# Side-chain substitutions in a minibinder against a DUF4160 protein

The site addressed here mixes exposed hydrophobic side chains with charged groups and open loop backbone. A binder has to cover the nonpolar surface while replacing the hydrogen bonds that nearby polar groups would otherwise make with water. The target is a DUF4160 domain-containing protein from unclassified Acidobacteriota, and the binder has 77 residues, forming two helices joined by a long loop.

Target sequence: MPTFVRRGGFEIRIYTLDHPPPHVHVFKAGAILKVDLSTCLVTEIAGDISDRNVRRAERLVAAHAEGLRQEWETLHGQE

Starting binder: SRARIERYLRLFRANVADIMQNFNEMMRRRARAAAGLPPPPEDGPDDPPPSDASPAAHMALLREQGQLLLEKIRAEL

A model of the two together, with the target as the first chain:
């Protein structure tokens, strides 16, 4: 599964085998974040990450939100 | 249907491979920190070193993928 966005040590992944509502997984160092694509806010934090990097992840997702939402629909809209 | 089950298996394997690749990278970061080496430049100064919480997070994600696969297969039977 290719990384959709890779920036500053953050890697945003969309998994086709996943649950709605639309979200992405963001990997940073030892952490995995779930970020809702409707709000672009983190809904789940797992692992080691600073509060500053949580906000950076949200901003990165927001900066790519339209493309990420389109890719989610491409991967999941036919299920 | 069989075609959908085969697709789910393919997607499951791809997701697991991706998560395992990240797990291996995280474990290398743990080893680097244990050796007293500075964090990789791309991580930035705000990243804490990976603790036991980081491997647990990856294992939980793998478990979730397994549960998703089983749910999808059951729906096809």
């Amino acid at each position: 599964m290719p990384t959709f966005v890779r920036r500053g040590g953050f890697e945003i992944r969309i998994y086709t085998l996943d649950h709605p509502p639309p979200h992405v997984h963001v990997f940073k160092a030892g952490a995995i974040l779930k970020v809702d694509l409707s709000t672009c806010l983190v809904t789940e934090i797992a692992g080691d990450i600073s509060d500053r990097n949580v906000r950076r992840a949200e901003r990165l997702v927001a900066a790519h939100a339209e493309g990420l939402r389109q890719e989610w629909e491409t991967l999941h809209g036919q299920e | 249907s069989r075609a959908r089950i085969e697709r789910y298996l393919r997607l499951f394997r791809a997701n697991v491979a991706d998560i395992m690749q990240n797990f291996n990278e995280m474990m290398r970061r743990r080893a680097r920190a244990a050796a007293g080496l500075p964090p990789p430049p791309e991580d930035g100064p705000d990243d804490p070193p990976p603790s036991d919480a980081s491997p647990a997070a990856h294992m939980a994600l793998l478990r979730e993928q397994g549960q998703l696969l089983l749910e999808k297969i059951r729906a096809e039977l």

All structures and outcomes here are model predictions, plausible but untested by experiment. Each candidate is made from, and compared with, the best design so far, called the template. Substitutions are always in the binder, and target residues are identified as such.

## 1. P50A and L68F

Loop residue P50 grazes target D48, while L68 in helix 2 rests against target L17, D18 and H19. Predicted binding is much weaker, and the starting design remains the template. No reliable pose emerges. The phenyl ring may crowd the target loop, or losing proline may loosen the binder's own loop.

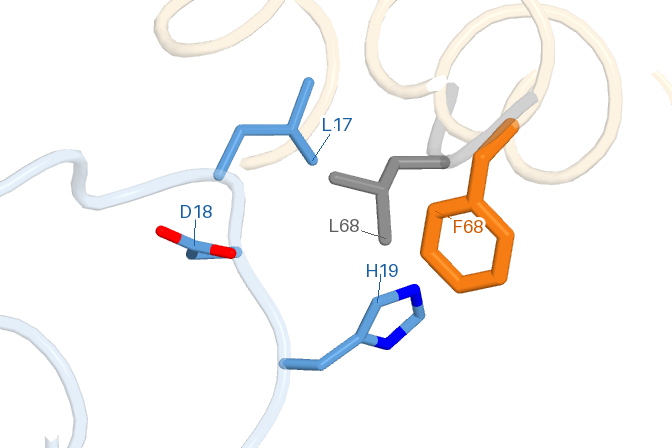
L68F laid onto the earlier pose near target L17, D18 and H19, with the old side chain gray, the new one orange and target residues blue. In every panel, a dashed line is a polar contact in that particular model; the text counts only contacts that most of the models share.

## 2. N15Q and L68N

N15 in helix 1 touches target Y15 and hydrogen-bonds to the target L17 backbone, while L68 lies against target L17, D18 and H19. The modelled interface improves, and this candidate becomes the template.

Q15 contacts target Y15 and L17 and bonds to the target T16 backbone. N68 hydrogen-bonds to target D18, H19 and the L17 backbone, and binder Q65 also gains a bond to target D18. Amides, which both donate and accept hydrogen bonds, plausibly suit this loop, although neither substitution is tested alone.

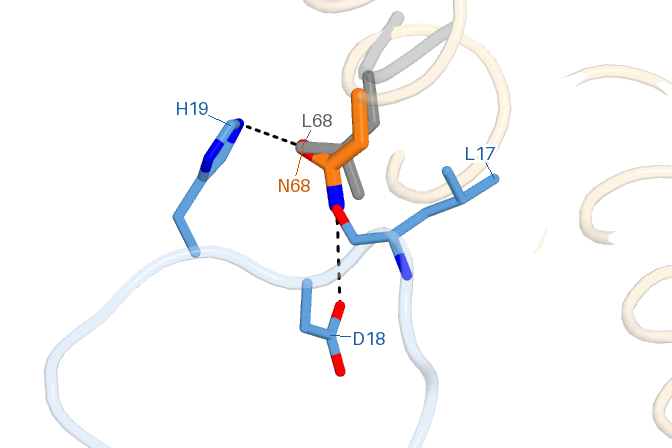
L68N beside target L17, D18 and H19.

## 3. S51F

S51 in the loop hydrogen-bonds to target D48 through both backbone and side chain. The substitution is computed to be highly unfavorable and is dropped. The model cannot place this binder with confidence. Phenylalanine lacks the hydroxyl and probably needs more room than the loop allows.

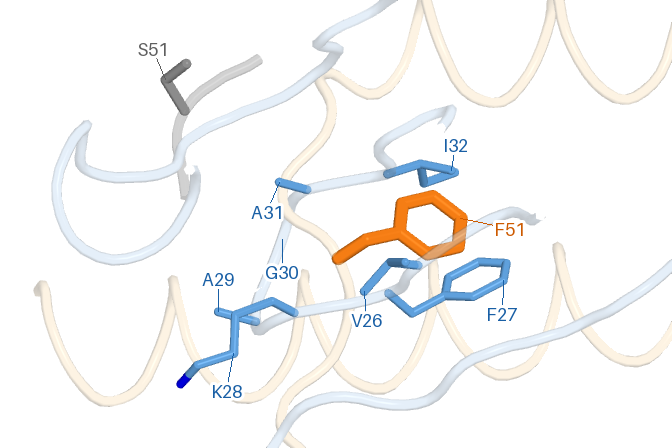
S51F laid onto the earlier pose near target V26 through I32.

## 4. E71D

E71 in helix 2 hydrogen-bonds to target H19. Predicted affinity is higher with aspartate, which is carried forward. D71 keeps the bond and also rests against the histidine, although binder N68 loses its bond to the target L17 backbone. The shorter side chain may hold the same charge in place with less loss of flexibility.

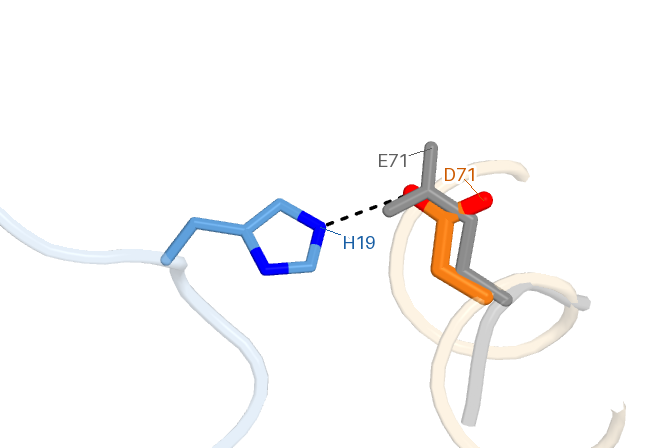
E71D beside target H19.

## 5. N22Q and P55V

N22 in helix 1 lies against target F27, whereas P55 in helix 2 has no persistent target contact. This candidate is expected to be a stronger binder and becomes the template.

Q22 retains the aromatic contact and adds a hydrogen bond to target E11, probably through its longer reach. V55 makes no lasting contact either, but nearby binder residues S54, A57 and H58 gain contacts with target D48, I32 and G30, respectively. Either substitution could account for the gain.

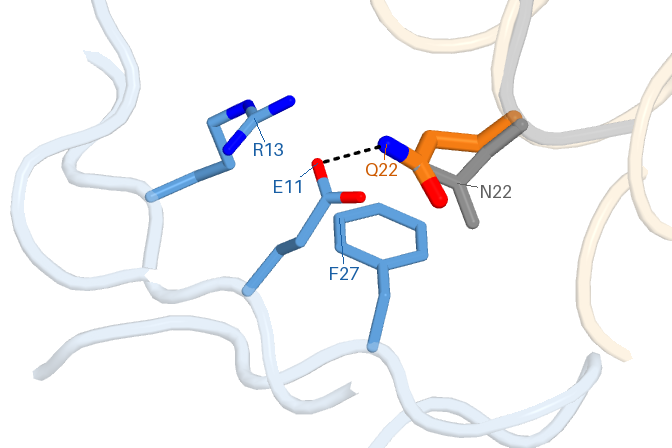
N22Q among target E11, R13 and F27.

## 6. E42M and P48M

In the loop, E42 touches target G9, and P48 sits against target D48 and I49. The modelled interface deteriorates, so the pair is discarded. The methionines keep those contacts, but binder S51 and S54 lose hydrogen bonds to target D48. Proline's rigidity may help align that network, though E42M could also contribute.

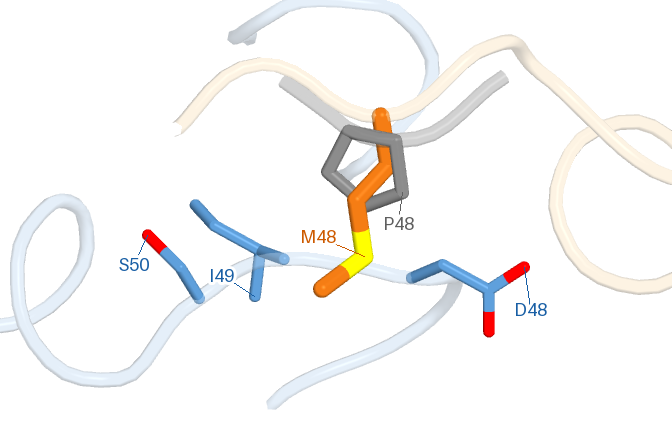
P48M beside target D48, I49 and S50.

## 7. A57L

A57 in helix 2 meets target I32 and A46. Predicted binding is weaker, and alanine stays. Leucine additionally reaches target A31, but binder M26 and H58 lose contact with target G30, and binder S54 loses its bond to the target D48 backbone. The larger side chain appears to wedge neighboring surfaces apart.

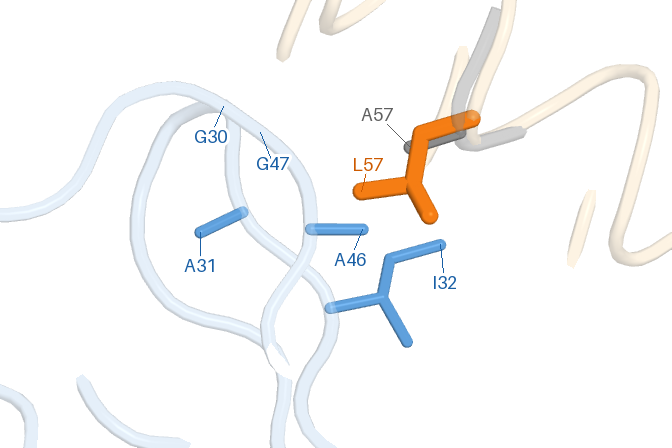
A57L among target A31, I32 and A46.

## 8. E42D and D71E

E42 contacts target G9, while D71 touches and hydrogen-bonds to target H19. Predicted affinity is essentially unchanged, and the template stands. D42 only brushes target G8 and G9, and E71 preserves the histidine interactions. Reversing the earlier substitution has no evident cost in this pairing, so the advantage of aspartate may depend on context.

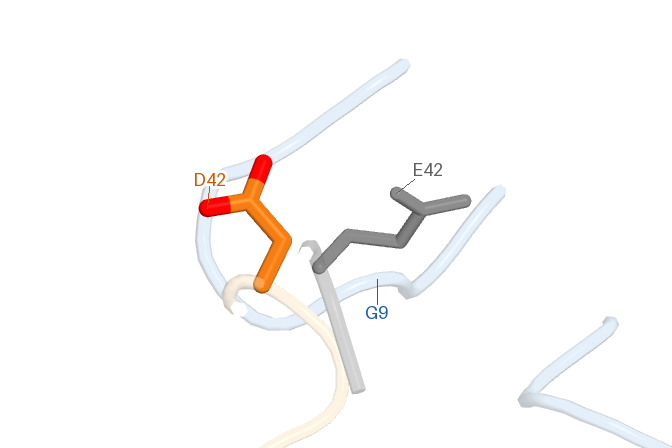
E42D beside target G9.

## 9. R4N and F12M

In helix 1, R4 has no lasting target contact and F12 leans on target L17. The pair is computed to be neutral and is not adopted. N4 remains unengaged, while M12 covers the same leucine, suggesting that this nonpolar contact does not require a ring.

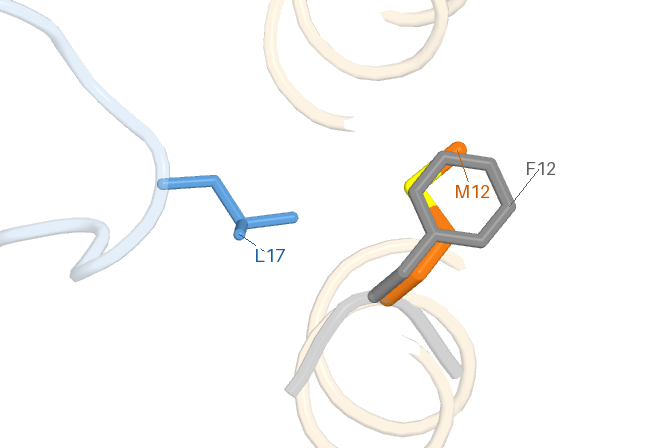
F12M beside target L17.

## 10. Q15T and S54H

Q15 touches target Y15 and L17 and bonds to the target backbone at T16 and L17, while S54 hydrogen-bonds to target G30 and D48. Predicted binding is about the same, leaving the template in place.

T15 retains only target Y15. H54 spreads across target G30, A31, G47 and D48 and keeps the bond to the D48 backbone, but binder P48 loses its contacts. The broader histidine contact may offset these losses.

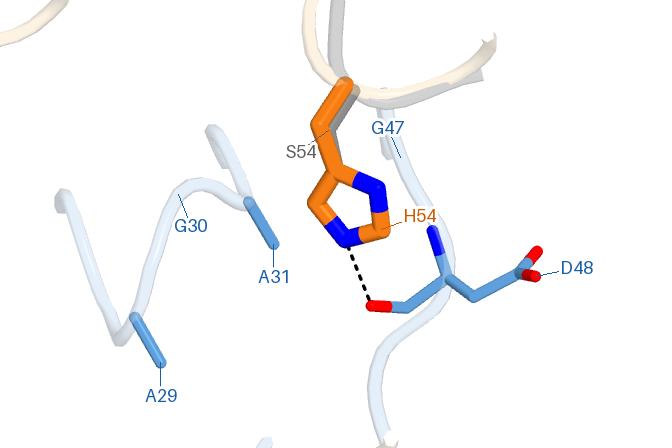
S54H among target G30, A31, G47 and D48.

## 11. I19Y and A53Y

I19 in helix 1 rests on target Y15, and A53 in helix 2 skims target G47 and D48. Predicted affinity is far lower, and neither tyrosine is kept.

Y19 adds contact with target I32 and a hydrogen bond to target H25, while Y53 bonds to the target I45 backbone. Meanwhile, binder R7 and Q22 lose their bonds to target Q78 and E11, respectively. Accommodating the rings may strain the wider fit, but the contacts do not fully explain so large a decline.

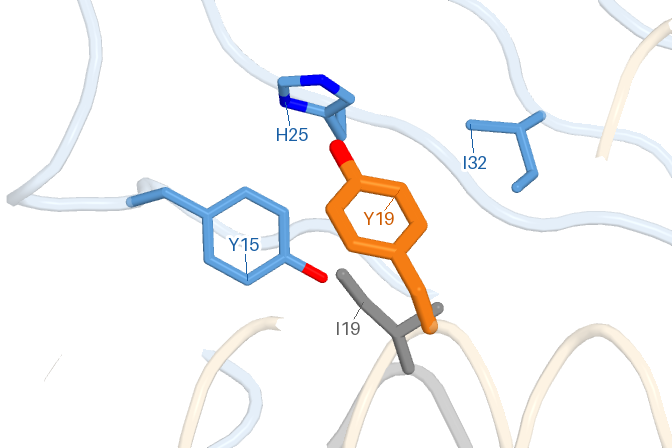
I19Y among target Y15, H25 and I32.

## 12. D46Y and N68I

Loop residue D46 forms salt bridges with target R52 and R56, and N68 hydrogen-bonds to target D18 and H19. The modelled interface is comparable, and the template is retained. Y46 lies against target R52, and I68 against target L17, D18 and H19. Nonpolar contact may compensate for the missing polar bonds.

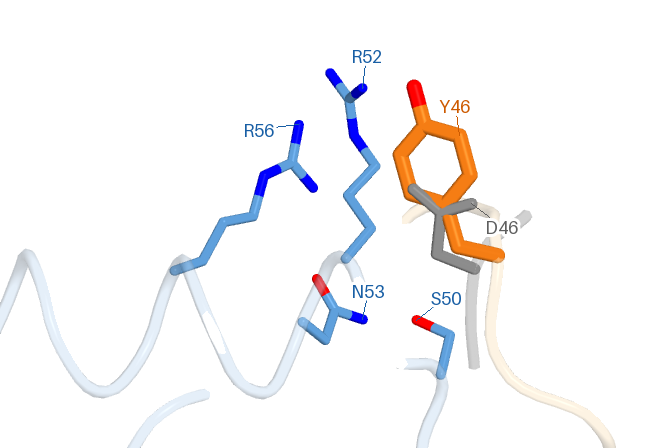
D46Y near target S50, R52, N53 and R56.

## 13. H58Y and K72R

In helix 2, H58 contacts target G30 and I32, and K72 touches target L17. This candidate is expected to be a similar binder and is set aside. Y58 meets target F27 and I32. R72 bonds to the target backbone from T16 to D18 and forms a salt bridge with target E79. Contacts lost by binder M26, S54 and Q65 may cancel these gains.

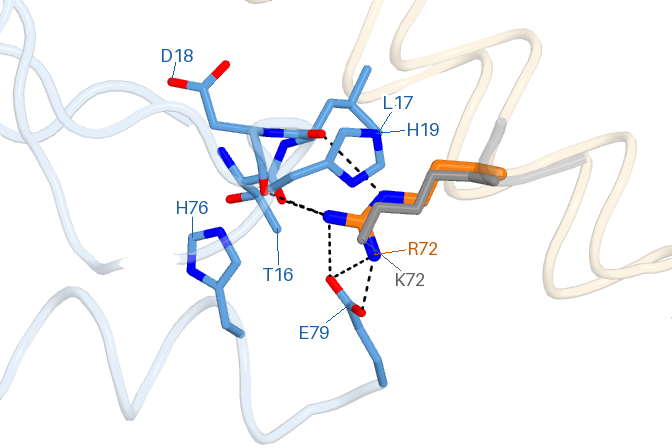
K72R near target T16, L17, D18 and E79.

## 14. E25F and L61E

E25 in helix 1 sits near the like-charged target E11, while L61 in helix 2 covers target F27 and I32. Predicted affinity holds steady, and the template does not change. F25 removes the charge repulsion but makes little contact. E61 gives up target F27 for a hydrogen bond to target H25 and a salt bridge with target K34, partners that probably make its charge tolerable.

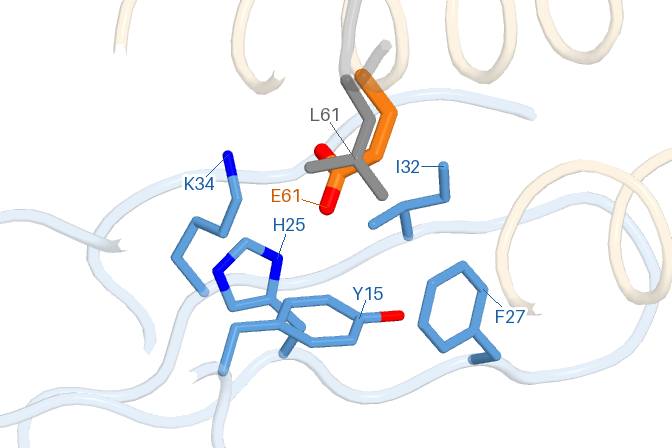
L61E among target H25, F27, I32 and K34.

## 15. L9M and L11D

In helix 1, L9 lacks a stable target contact, and L11 lies on target T16 and L17. The substitutions are computed to make little difference and are not carried forward. M9 stays unengaged. D11 hydrogen-bonds to target T16 and still touches target L17, suggesting that this position accepts either chemistry.

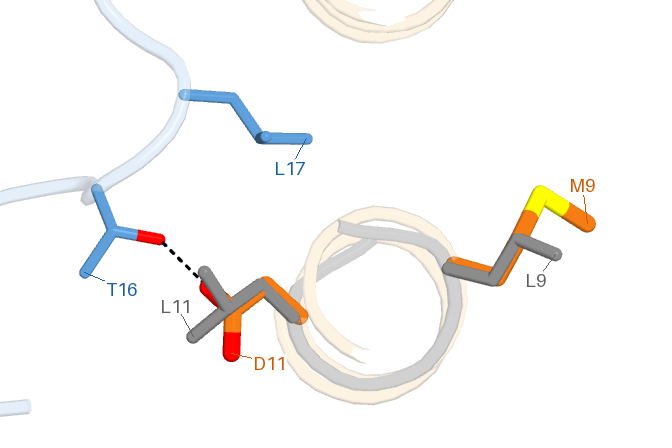
L11D and L9M, with target T16 and L17.

## 16. D46L

Besides pairing with target R52 and R56, D46 bonds through its backbone to target S50 and N53. Predicted binding is roughly equal, so aspartate remains. L46 hardly engages the target, but binder P45 picks up contacts with target R52, N53 and R56. The loop seems able to adjust, making these salt bridges dispensable in the model.

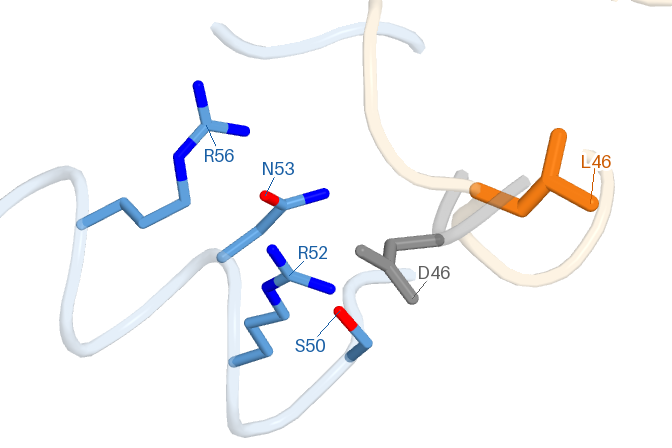
D46L near target S50, R52, N53 and R56.

## 17. D46R and A57W

D46 pairs with target R52 and R56, and A57 sits against target I32 and A46. The modelled interface deteriorates sharply, and the candidate is rejected.

The pose shifts, leaving R46 with only a glancing contact at target S50 and W57 against target A46 alone. Binder R7, I19 and Q22 also lose interactions. Repulsion between arginines is one possible cause, and excess bulk at position 57 is another, consistent with A57L.

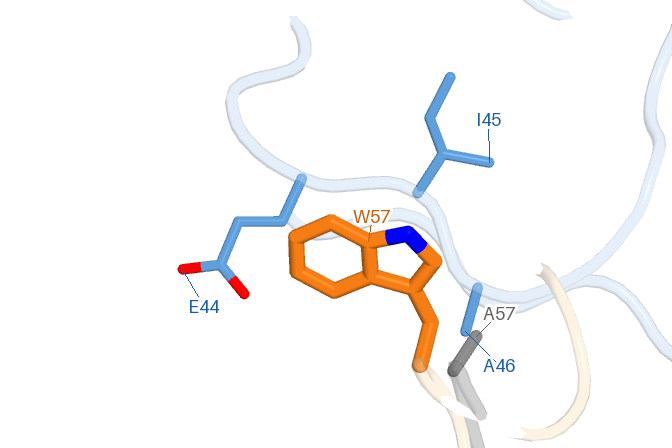
A57W near target E44, I45 and A46, with the old binder laid onto the new pose.

## What the predictions favor

The best design is candidate 5, which carries N15Q, N22Q, P55V, L68N and E71D. Its predicted binding is much stronger than that of the starting design, and its interface is modelled with confidence.

Final binder: SRARIERYLRLFRAQVADIMQQFNEMMRRRARAAAGLPPPPEDGPDDPPPSDASVAAHMALLREQGQNLLDKIRAEL

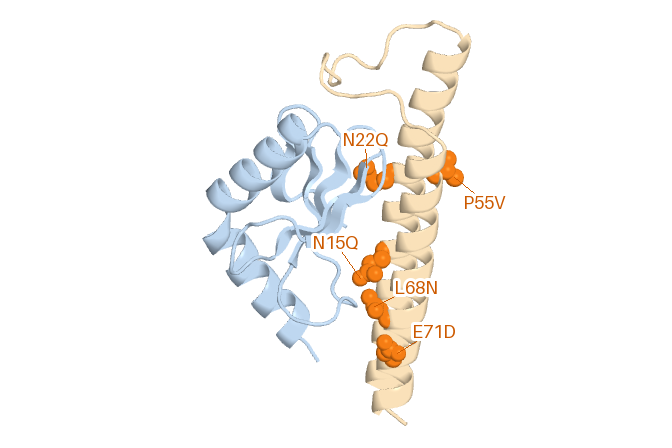
The final complex, with the target pale blue, the binder pale orange and side chains that differ from the start as orange spheres.

Around target Y15 to H19, the predictions favor amides at binder positions 15 and 68, an acid at 71, and nonpolar cover for target L17 from position 12. Along the target strands, binder D18 pairs with target R13, binder E64 with target K34, and binder Q22 with target E11, while binder L61 covers target F27 and I32. The preferences at 15, 22 and 68 come from paired substitutions, and alternatives at 15, 61 and 68 are tolerated in combination.

Near target I32, A46 and D48, the predictions favor a close fit, with a small side chain at binder position 57, serine at 51 and probably proline at 48. Position 46 can lose its charge, although reversing it may be harmful. The clearest thing to avoid is added bulk at 51 or 57, and aromatic rings at 19, 53 and 68 are also suspect. New local contacts offer little predicted benefit when they displace existing ones elsewhere.